# Mutating a nanobody against a UPF0235 protein

A phenylalanine on a loop near the amino terminus marked the binding site on the target, the UPF0235 protein GTO63_10360 from Chloroflexota. In the starting complex, the framework and all three complementarity-determining regions (CDRs) of a nanobody gathered around its ring. The structures and effects described here are unverified predictions from a structural model, not measurements.

Target sequence: MESKPGDSISFHDRERDPSGAEEDAAVFTVRVVPRASSNVIVGMDGEMLKVKVTASPKKGEANHALVKLLAKVLGVRKNQVEILSGHTARRKVVRVEGLRKSAVLQRIHDQ

Starting nanobody: QVQLQESGGGLVQAGGSLRLSCAASGRTDGIVTTGWFRQAPGKEREFVAAITVTGIFTKYVDSVKGRFTISRDNSKNTVYLEMNSLKPEDTAVYYCGAEVPRNPGAYILDFDIYWGQGTQVTVSS

The two are predicted to dock like this:
């Protein structure tokens, strides 16, 4: 029926394509706990990365704090971190430009 | 459960312009990235451009930077590829693809990619 031209190709993880100008990116799920005592990446909570932020649970404040914390821990600029979905939910899908999945995992584990 | 329909392809002379559209229907609320690949006869598929659902990040292959612009209209669930200054080397079938997370709640997500059927772009000298 329909031809699928790019099963092995991803919009997010292209480090293996030296001929393109595409940069690596990683996408992962976080669970945010707002109004915490500190801004910290807690570690795994089941299948998700658990993150505490001191900011209030209002969607704009906690999202900003999450982006700032991830940028700091991962060593990227804030504009490289994007919440793709879950803006009003505690479970959020986050994209980080400029790092492959394995690099994100390593930097989180080095906390 | 996502259907993609490309349109806007055709025959154009070098230096000309085309605008491709990729309309998404079905369960579109899970789409996190939409983009374009192209495949010329006898060649491997190549990435052309992508845009995130928020529109904040776009990416282009070097050979189209400055000539192609990807954009989105969320009210129509449609992603566009504006192609200017077209060259014979741009001749290909252009495929729209949409990425949807496969395993909600997974630490590092995998994606299903849904593809359209493609639209032919032919650039003559």

Residues are numbered sequentially along each chain, without an antibody numbering scheme. Besides enclosing that ring, target Phe11, the nanobody laid CDR2 against target Glu82 and Leu84. Its CDR3 ran along the target strand from Val27 to Thr29 and reached the helix bearing Lys101 and Leu105. Every mutation was made in the nanobody, and each mutant was compared with the parent sequence, meaning the best design up to that point.

## Phenylalanine in place of Gly97

In the model, this mutant seemed to bind about as strongly as the parent sequence, which was retained. At the base of CDR3, the new ring only grazed target Phe11, as glycine had, while framework Phe37 lost its packing there. The added bulk found no useful surface.

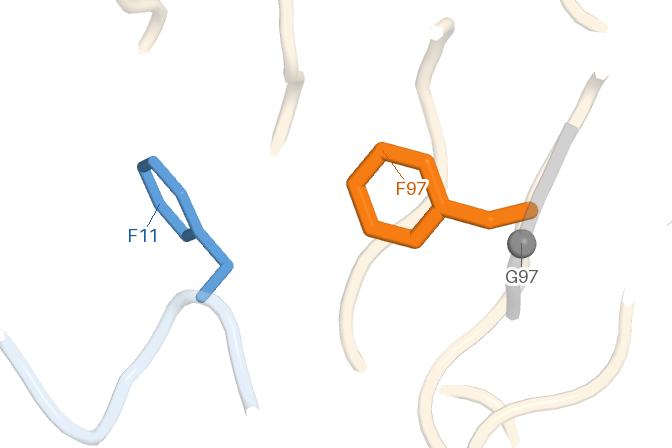
Phenylalanine in place of Gly97 near target Phe11, with the old side chain gray, the new one orange and target residues blue. Each close-up shows one of several predicted models, with close polar atoms joined by dashes; the text follows the consensus of the predictions, so the two can differ.

## Valine in place of Tyr107 and phenylalanine in place of Ile108

This CDR3 pair was predicted to be affinity-neutral and was not kept. Valine preserved tyrosine's backbone hydrogen bonds to target Thr29 and Glu47, but traded packing on target Leu49 and Leu105 for Glu47 and Met48. Phe108 added target Val104 to isoleucine's partners, while nanobody Glu99 lost its hold on target Phe11. Gains and losses may have cancelled.

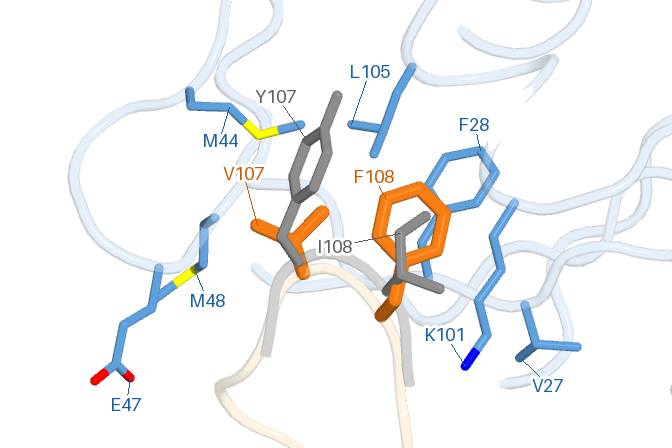
Valine in place of Tyr107 and phenylalanine in place of Ile108, with target Phe28, Met44 and Leu105.

## Glycine in place of Phe57

Predicted binding was essentially unchanged, and the parent sequence stood. The CDR2 ring had rested on target Gln80, Glu82 and Glu97, whereas glycine merely brushed Glu82. The pose shifted, and the framework lost contact with target Phe11. A ring lying on such polar residues may have contributed little.

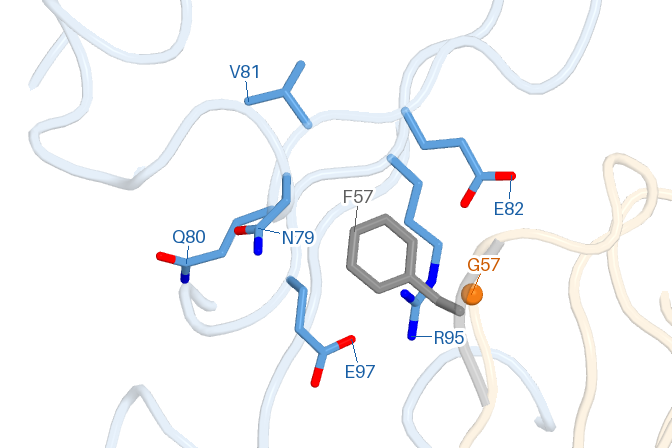
Glycine in place of Phe57, with target Gln80, Glu82 and Glu97.

## Asparagine in place of Gly97 and lysine in place of Tyr107

The computed outcome for engagement of the target was a loss, and both mutations were dropped. The complex could not be modelled reliably. Tyr107 had lain against target Met44, Leu49 and Leu105, nonpolar neighbors that would poorly accommodate a charge, although Asn97 may also have contributed.

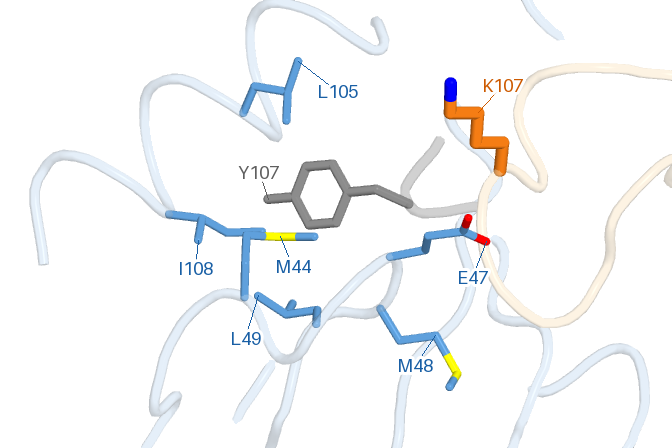
Lysine in place of Tyr107, laid onto the earlier design's pose, with target Met44, Leu49 and Leu105.

## Aspartate in place of Tyr107

The predicted effect on binding was detrimental, so tyrosine stayed. Again no dependable pose emerged, this time from a single mutation. Burying a carboxylate strips away its water, and the target's methionine and leucines probably offered nothing in return.

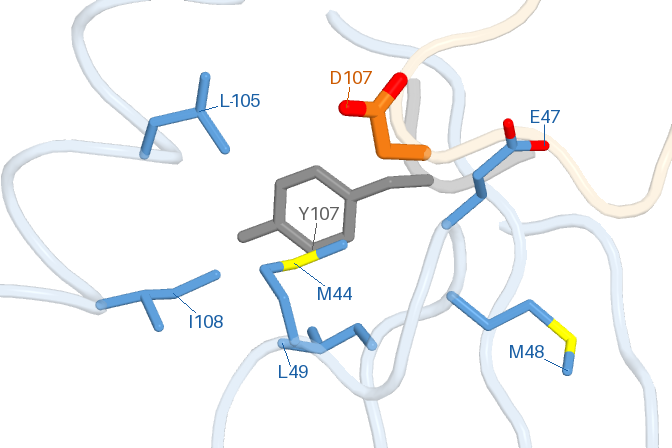
Aspartate in place of Tyr107, with target Met44, Leu49 and Leu105.

## Tyrosine in place of Thr34 and phenylalanine in place of Tyr107

This mutant appeared in the model to bind more strongly, and it became the parent sequence. Phe107 kept tyrosine's contacts and added target Phe28, which nanobody Ile108 released. Nanobody Leu109 gained target Thr29. In CDR1, Tyr34 only skimmed target Phe11, like threonine before it. Shedding a hydroxyl plausibly suited the nonpolar pocket, but neither mutation was tested alone.

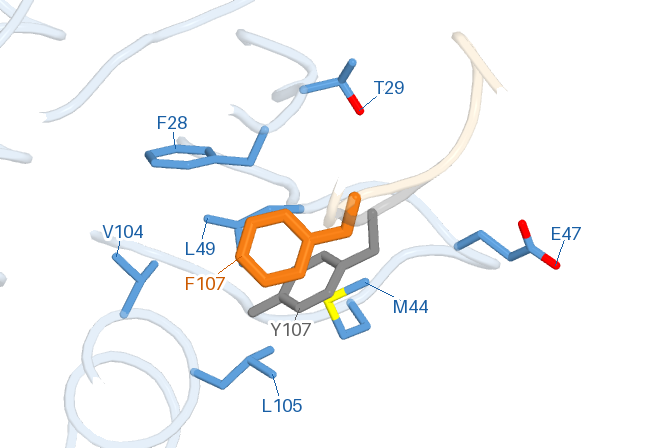
Phenylalanine in place of Tyr107, with target Phe28, Met44, Leu49 and Leu105.

## Histidine in place of Thr52 and serine in place of Leu109

This pair was predicted to be strongly affinity-reducing and was discarded. No credible pose remained. In CDR2, Thr52 had hydrogen-bonded to target Glu82 and packed on Leu84, while Leu109 in CDR3 had covered target Val27, Phe28 and Thr29. Histidine may have crowded the first site, or serine left the second bare.

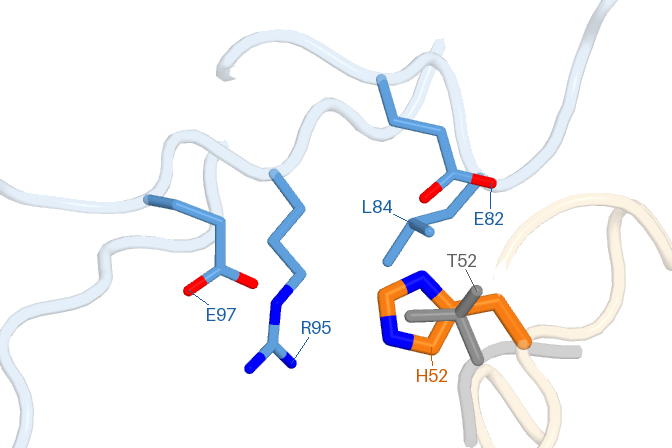
Histidine in place of Thr52, with target Glu82, Leu84 and Arg95.

## Aspartate in place of Gly105

Modelled binding stayed level with the parent sequence, which was kept. Glycine in CDR3 had only brushed target Thr29, Glu47 and Met48, and aspartate formed a salt bridge with target Arg91. Such pairs often yield little, because both charges are already well solvated by water.

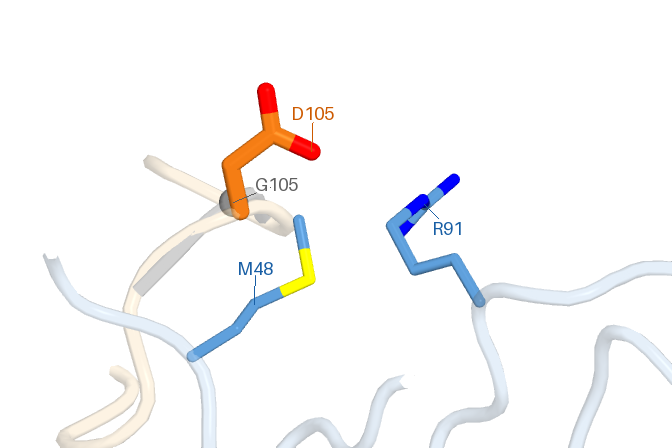
Aspartate in place of Gly105, with target Met48 and Arg91.

## Tyrosine in place of Ala98

The predicted outcome for target engagement was an improvement, and Tyr98 was carried forward. Alanine, early in CDR3, had scarcely reached target Phe11. Tyrosine packed on target Ser3, and nanobody Tyr114 gained target Ser3 and Lys4. The large, partly polar ring may have helped the target's amino-terminal tail settle against the nanobody.

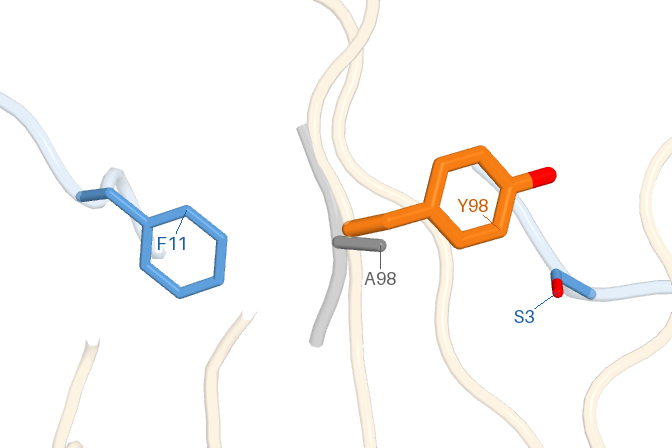
Tyrosine in place of Ala98, with target Ser3 and Phe11.

## Proline in place of Gly105 and methionine in place of Tyr114

The computed effect on binding was unfavorable, and neither mutation was kept. Proline only grazed target Glu47, and nanobody Ala106 and Phe107 lost their backbone hydrogen bonds to target Thr29, perhaps because proline constrained the loop. At the end of CDR3, methionine exchanged tyrosine's packing on target Ser3, Lys4 and Pro5 for Glu2, and nanobody Tyr98 also lost target Ser3.

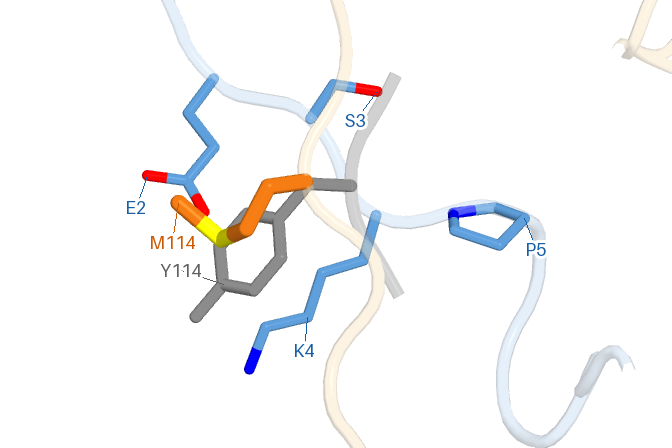
Methionine in place of Tyr114, with target Glu2, Ser3, Lys4 and Pro5.

## Tyrosine in place of Gly105 and phenylalanine in place of Ile108

The model suggested that this mutant bound more strongly, and it became the parent sequence. Isoleucine had touched target Lys101 and Leu105, and Phe108 added Phe28 and Val104, bridging strand and helix. Tyr105 lay only lightly on target Glu47 and Arg91, but neighboring Phe107 gained packing on target Thr29 and Glu47, while CDR2 lost some packing. Phe108 had earlier brought no net gain beside Val107, so any benefit may have depended on its neighbors.

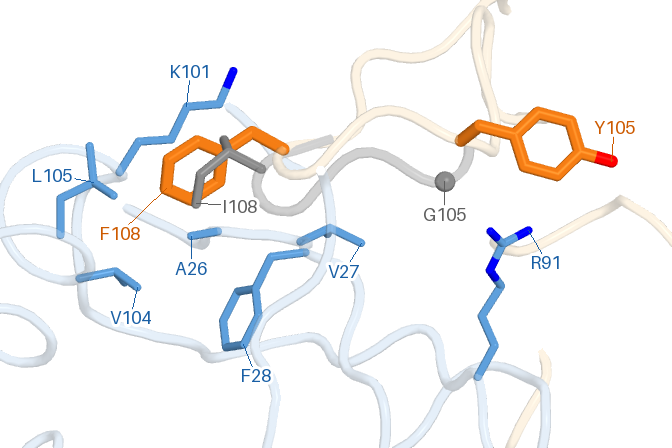
Phenylalanine in place of Ile108 and tyrosine in place of Gly105, with target Phe28, Arg91, Val104 and Leu105.

## Histidine in place of Ala106

This mutation was predicted to be severely affinity-reducing, so alanine remained. The backbone hydrogen bond at this position moved from target Thr29 to Glu47, and nanobody Phe107 lost packing on target Thr29, Glu47 and Met48, although it gained Leu105. The larger side chain probably displaced a closely fitted part of CDR3.

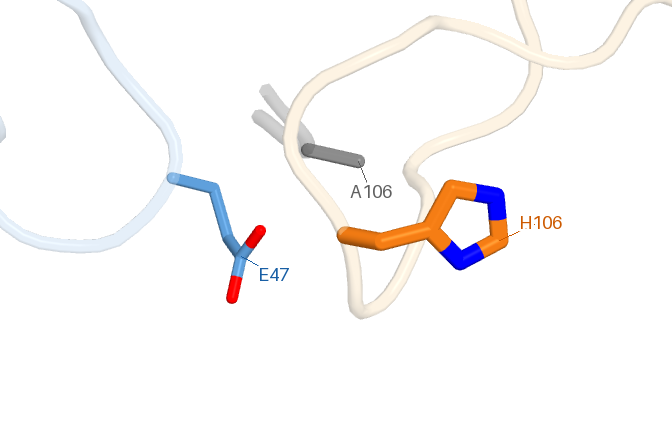
Histidine in place of Ala106 near target Glu47, with the old nanobody laid onto the new pose.

## Serine in place of Phe108 and glycine in place of Tyr114

Predicted binding fell far below that of the parent sequence, which stood. Serine gave up the ring's packing between strand and helix, keeping only a glancing contact with target Lys101. Glycine lost tyrosine's contact with target Pro5. The pose shifted, and nanobody Phe107 lost its backbone pairing with target Thr29. Either ring, or both, may have steadied CDR3.

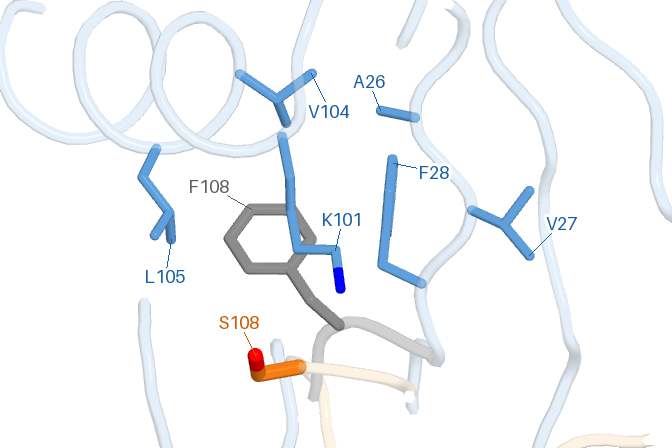
Serine in place of Phe108, with target Phe28, Lys101, Val104 and Leu105.

## Arginine in place of Glu99 and threonine in place of Arg102

The computed outcome for engagement was no real change, and the pair was not adopted. Glu99 in CDR3 had hydrogen-bonded to target Ser10, His12 and the backbone of Phe11. In a shifted pose, arginine instead formed a salt bridge with target Asp17 and packed on Glu22. Position 102 made no lasting contact before or after. The target's acidic loop apparently offered an alternative set of partners.

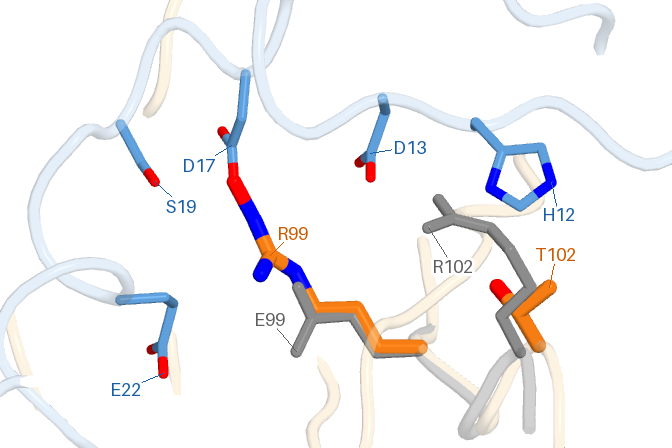
Arginine in place of Glu99 and threonine in place of Arg102, with target His12, Asp17 and Glu22 and the old nanobody laid onto the new pose.

## Leucine in place of Thr54 and tyrosine in place of Leu109

The predicted effect on binding was highly detrimental, and both were rejected. The model found no trustworthy pose. Leucine lacked the hydroxyl with which Thr54, in CDR2, could bond to target Glu82. Tyrosine may have been too large for leucine's seat on target Val27, Thr29 and Val93. The two effects could not be separated.

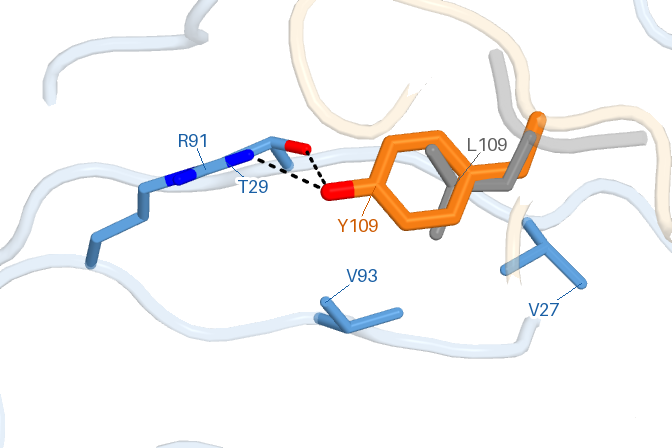
Tyrosine in place of Leu109, with target Val27, Thr29 and Val93.

## Proline in place of Phe111 and lysine in place of Tyr114

In the model, this mutant seemed to bind far less strongly, and it was set aside. Phe111 in CDR3 had spanned target His12 and Val27, but proline reached only His12. Lysine lost tyrosine's contact with target Pro5. Backbone hydrogen bonds from nanobody Ala106 and Phe107 to target Thr29 and Glu47 also disappeared, suggesting a disturbance along the loop.

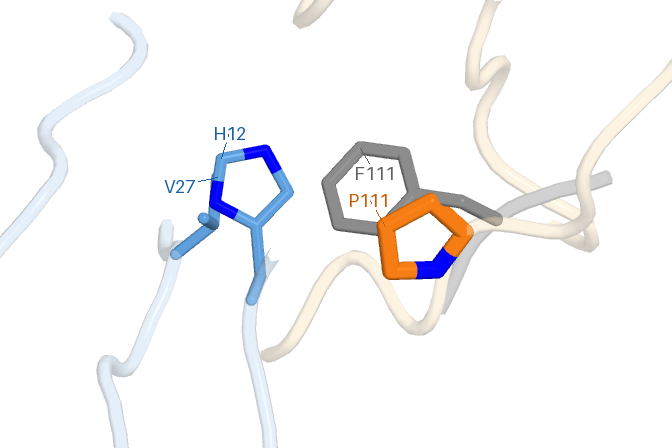
Proline in place of Phe111, with target His12 and Val27.

## Glycine in place of Tyr105 and tyrosine in place of Phe111

This pair was computed to be sharply affinity-reducing and was not kept. Tyr111 preserved the packing on target His12 and Val27, and glycine gave up only a slight touch on target Arg91. Yet nanobody Ala106 and Phe107 lost their backbone bonds to target Thr29. Glycine may have loosened the loop, although earlier designs had made those bonds with Gly105, so the added hydroxyl could also have been responsible.

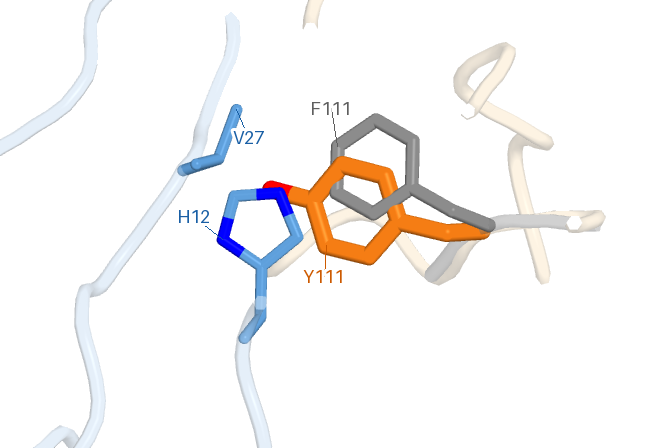
Tyrosine in place of Phe111, with target His12 and Val27.

## Methionine in place of Thr54 and arginine in place of Phe57

Predicted binding was weakened relative to the parent sequence, which was retained. Methionine exchanged threonine's hydrogen bond to target Glu82 and packing on Leu84 for contact with His87. Arginine replaced ring packing on target Arg95 and Glu97 with a salt bridge to Glu82 and a hydrogen bond to the Asn79 backbone. Its charge lay near target Arg95, however, and repulsion may have offset these gains.

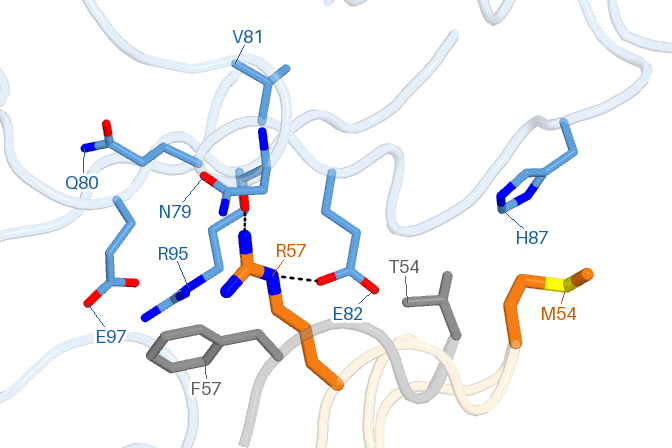
Arginine in place of Phe57 and methionine in place of Thr54, with target Asn79, Glu82, His87 and Arg95.

## Leucine in place of Phe107

The modelled outcome for engagement was a loss, and phenylalanine stayed. Leucine kept the backbone pairing and the packing on target Met44, Glu47, Met48 and Leu49, but no longer packed on Phe28 or Thr29. Nonpolar character alone seemed insufficient here, and the broader ring probably filled the pocket better.

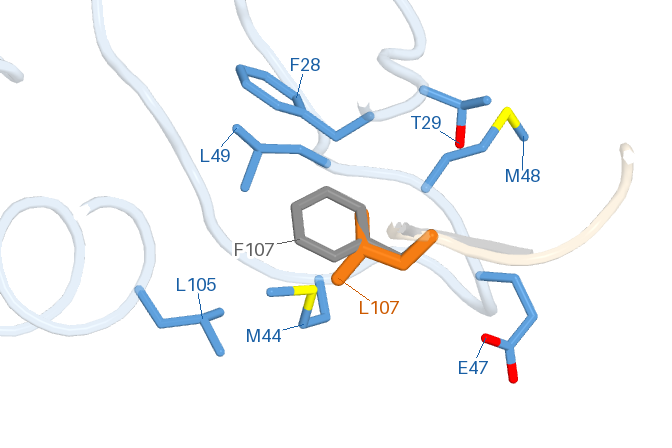
Leucine in place of Phe107, with target Phe28, Thr29, Met44 and Leu49.

## The resulting nanobody and its target

The best design carried tyrosine in place of Thr34, Ala98 and Gly105, and phenylalanine in place of Tyr107 and Ile108. It was predicted to bind far better than the starting nanobody, although confidence in its interface was only moderate.

Final nanobody: QVQLQESGGGLVQAGGSLRLSCAASGRTDGIVTYGWFRQAPGKEREFVAAITVTGIFTKYVDSVKGRFTISRDNSKNTVYLEMNSLKPEDTAVYYCGYEVPRNPYAFFLDFDIYWGQGTQVTVSS

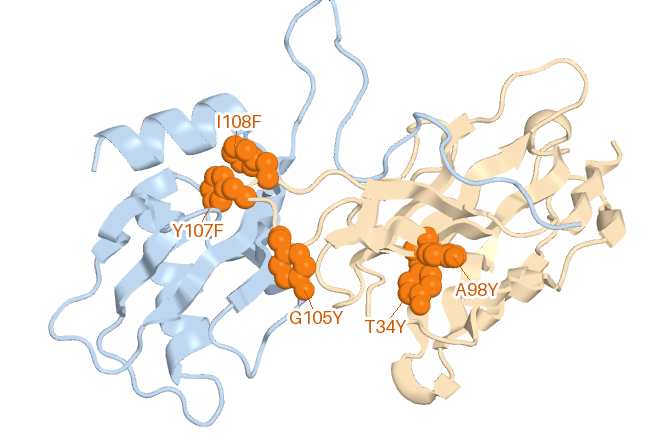
The final complex, with the target pale blue, the nanobody pale orange and side chains that differ from the start as orange spheres.

The predictions favored a CDR3 paired through its backbone with target Val27, Thr29 and Glu47. They favored phenylalanine at nanobody position 107, against target Phe28, Met44 and Leu49, and a small residue, alanine, just before it. Other preferences were less certain because they came from paired mutations: phenylalanine at 108 against the target helix, leucine at 109, phenylalanine at 111, tyrosine at 114, and threonines at 52 and 54 bonded to target Glu82.

Nanobody Thr33, Phe37, Phe47 and Ala50 enclosed target Phe11, and Asp110 paired with target Lys101, but none of these was varied. Tyrosine at 98 was favored despite making no close contact in the final model, and the tyrosines at 34 and 105 were never tested alone.

The predictions argued against charge at 107, bulk at 106, and combinations that stripped rings from CDR3 or put proline into it. New salt bridges brought no predicted gain. Above all, the model favored well-fitted nonpolar side chains that left the backbone pairing with the target intact.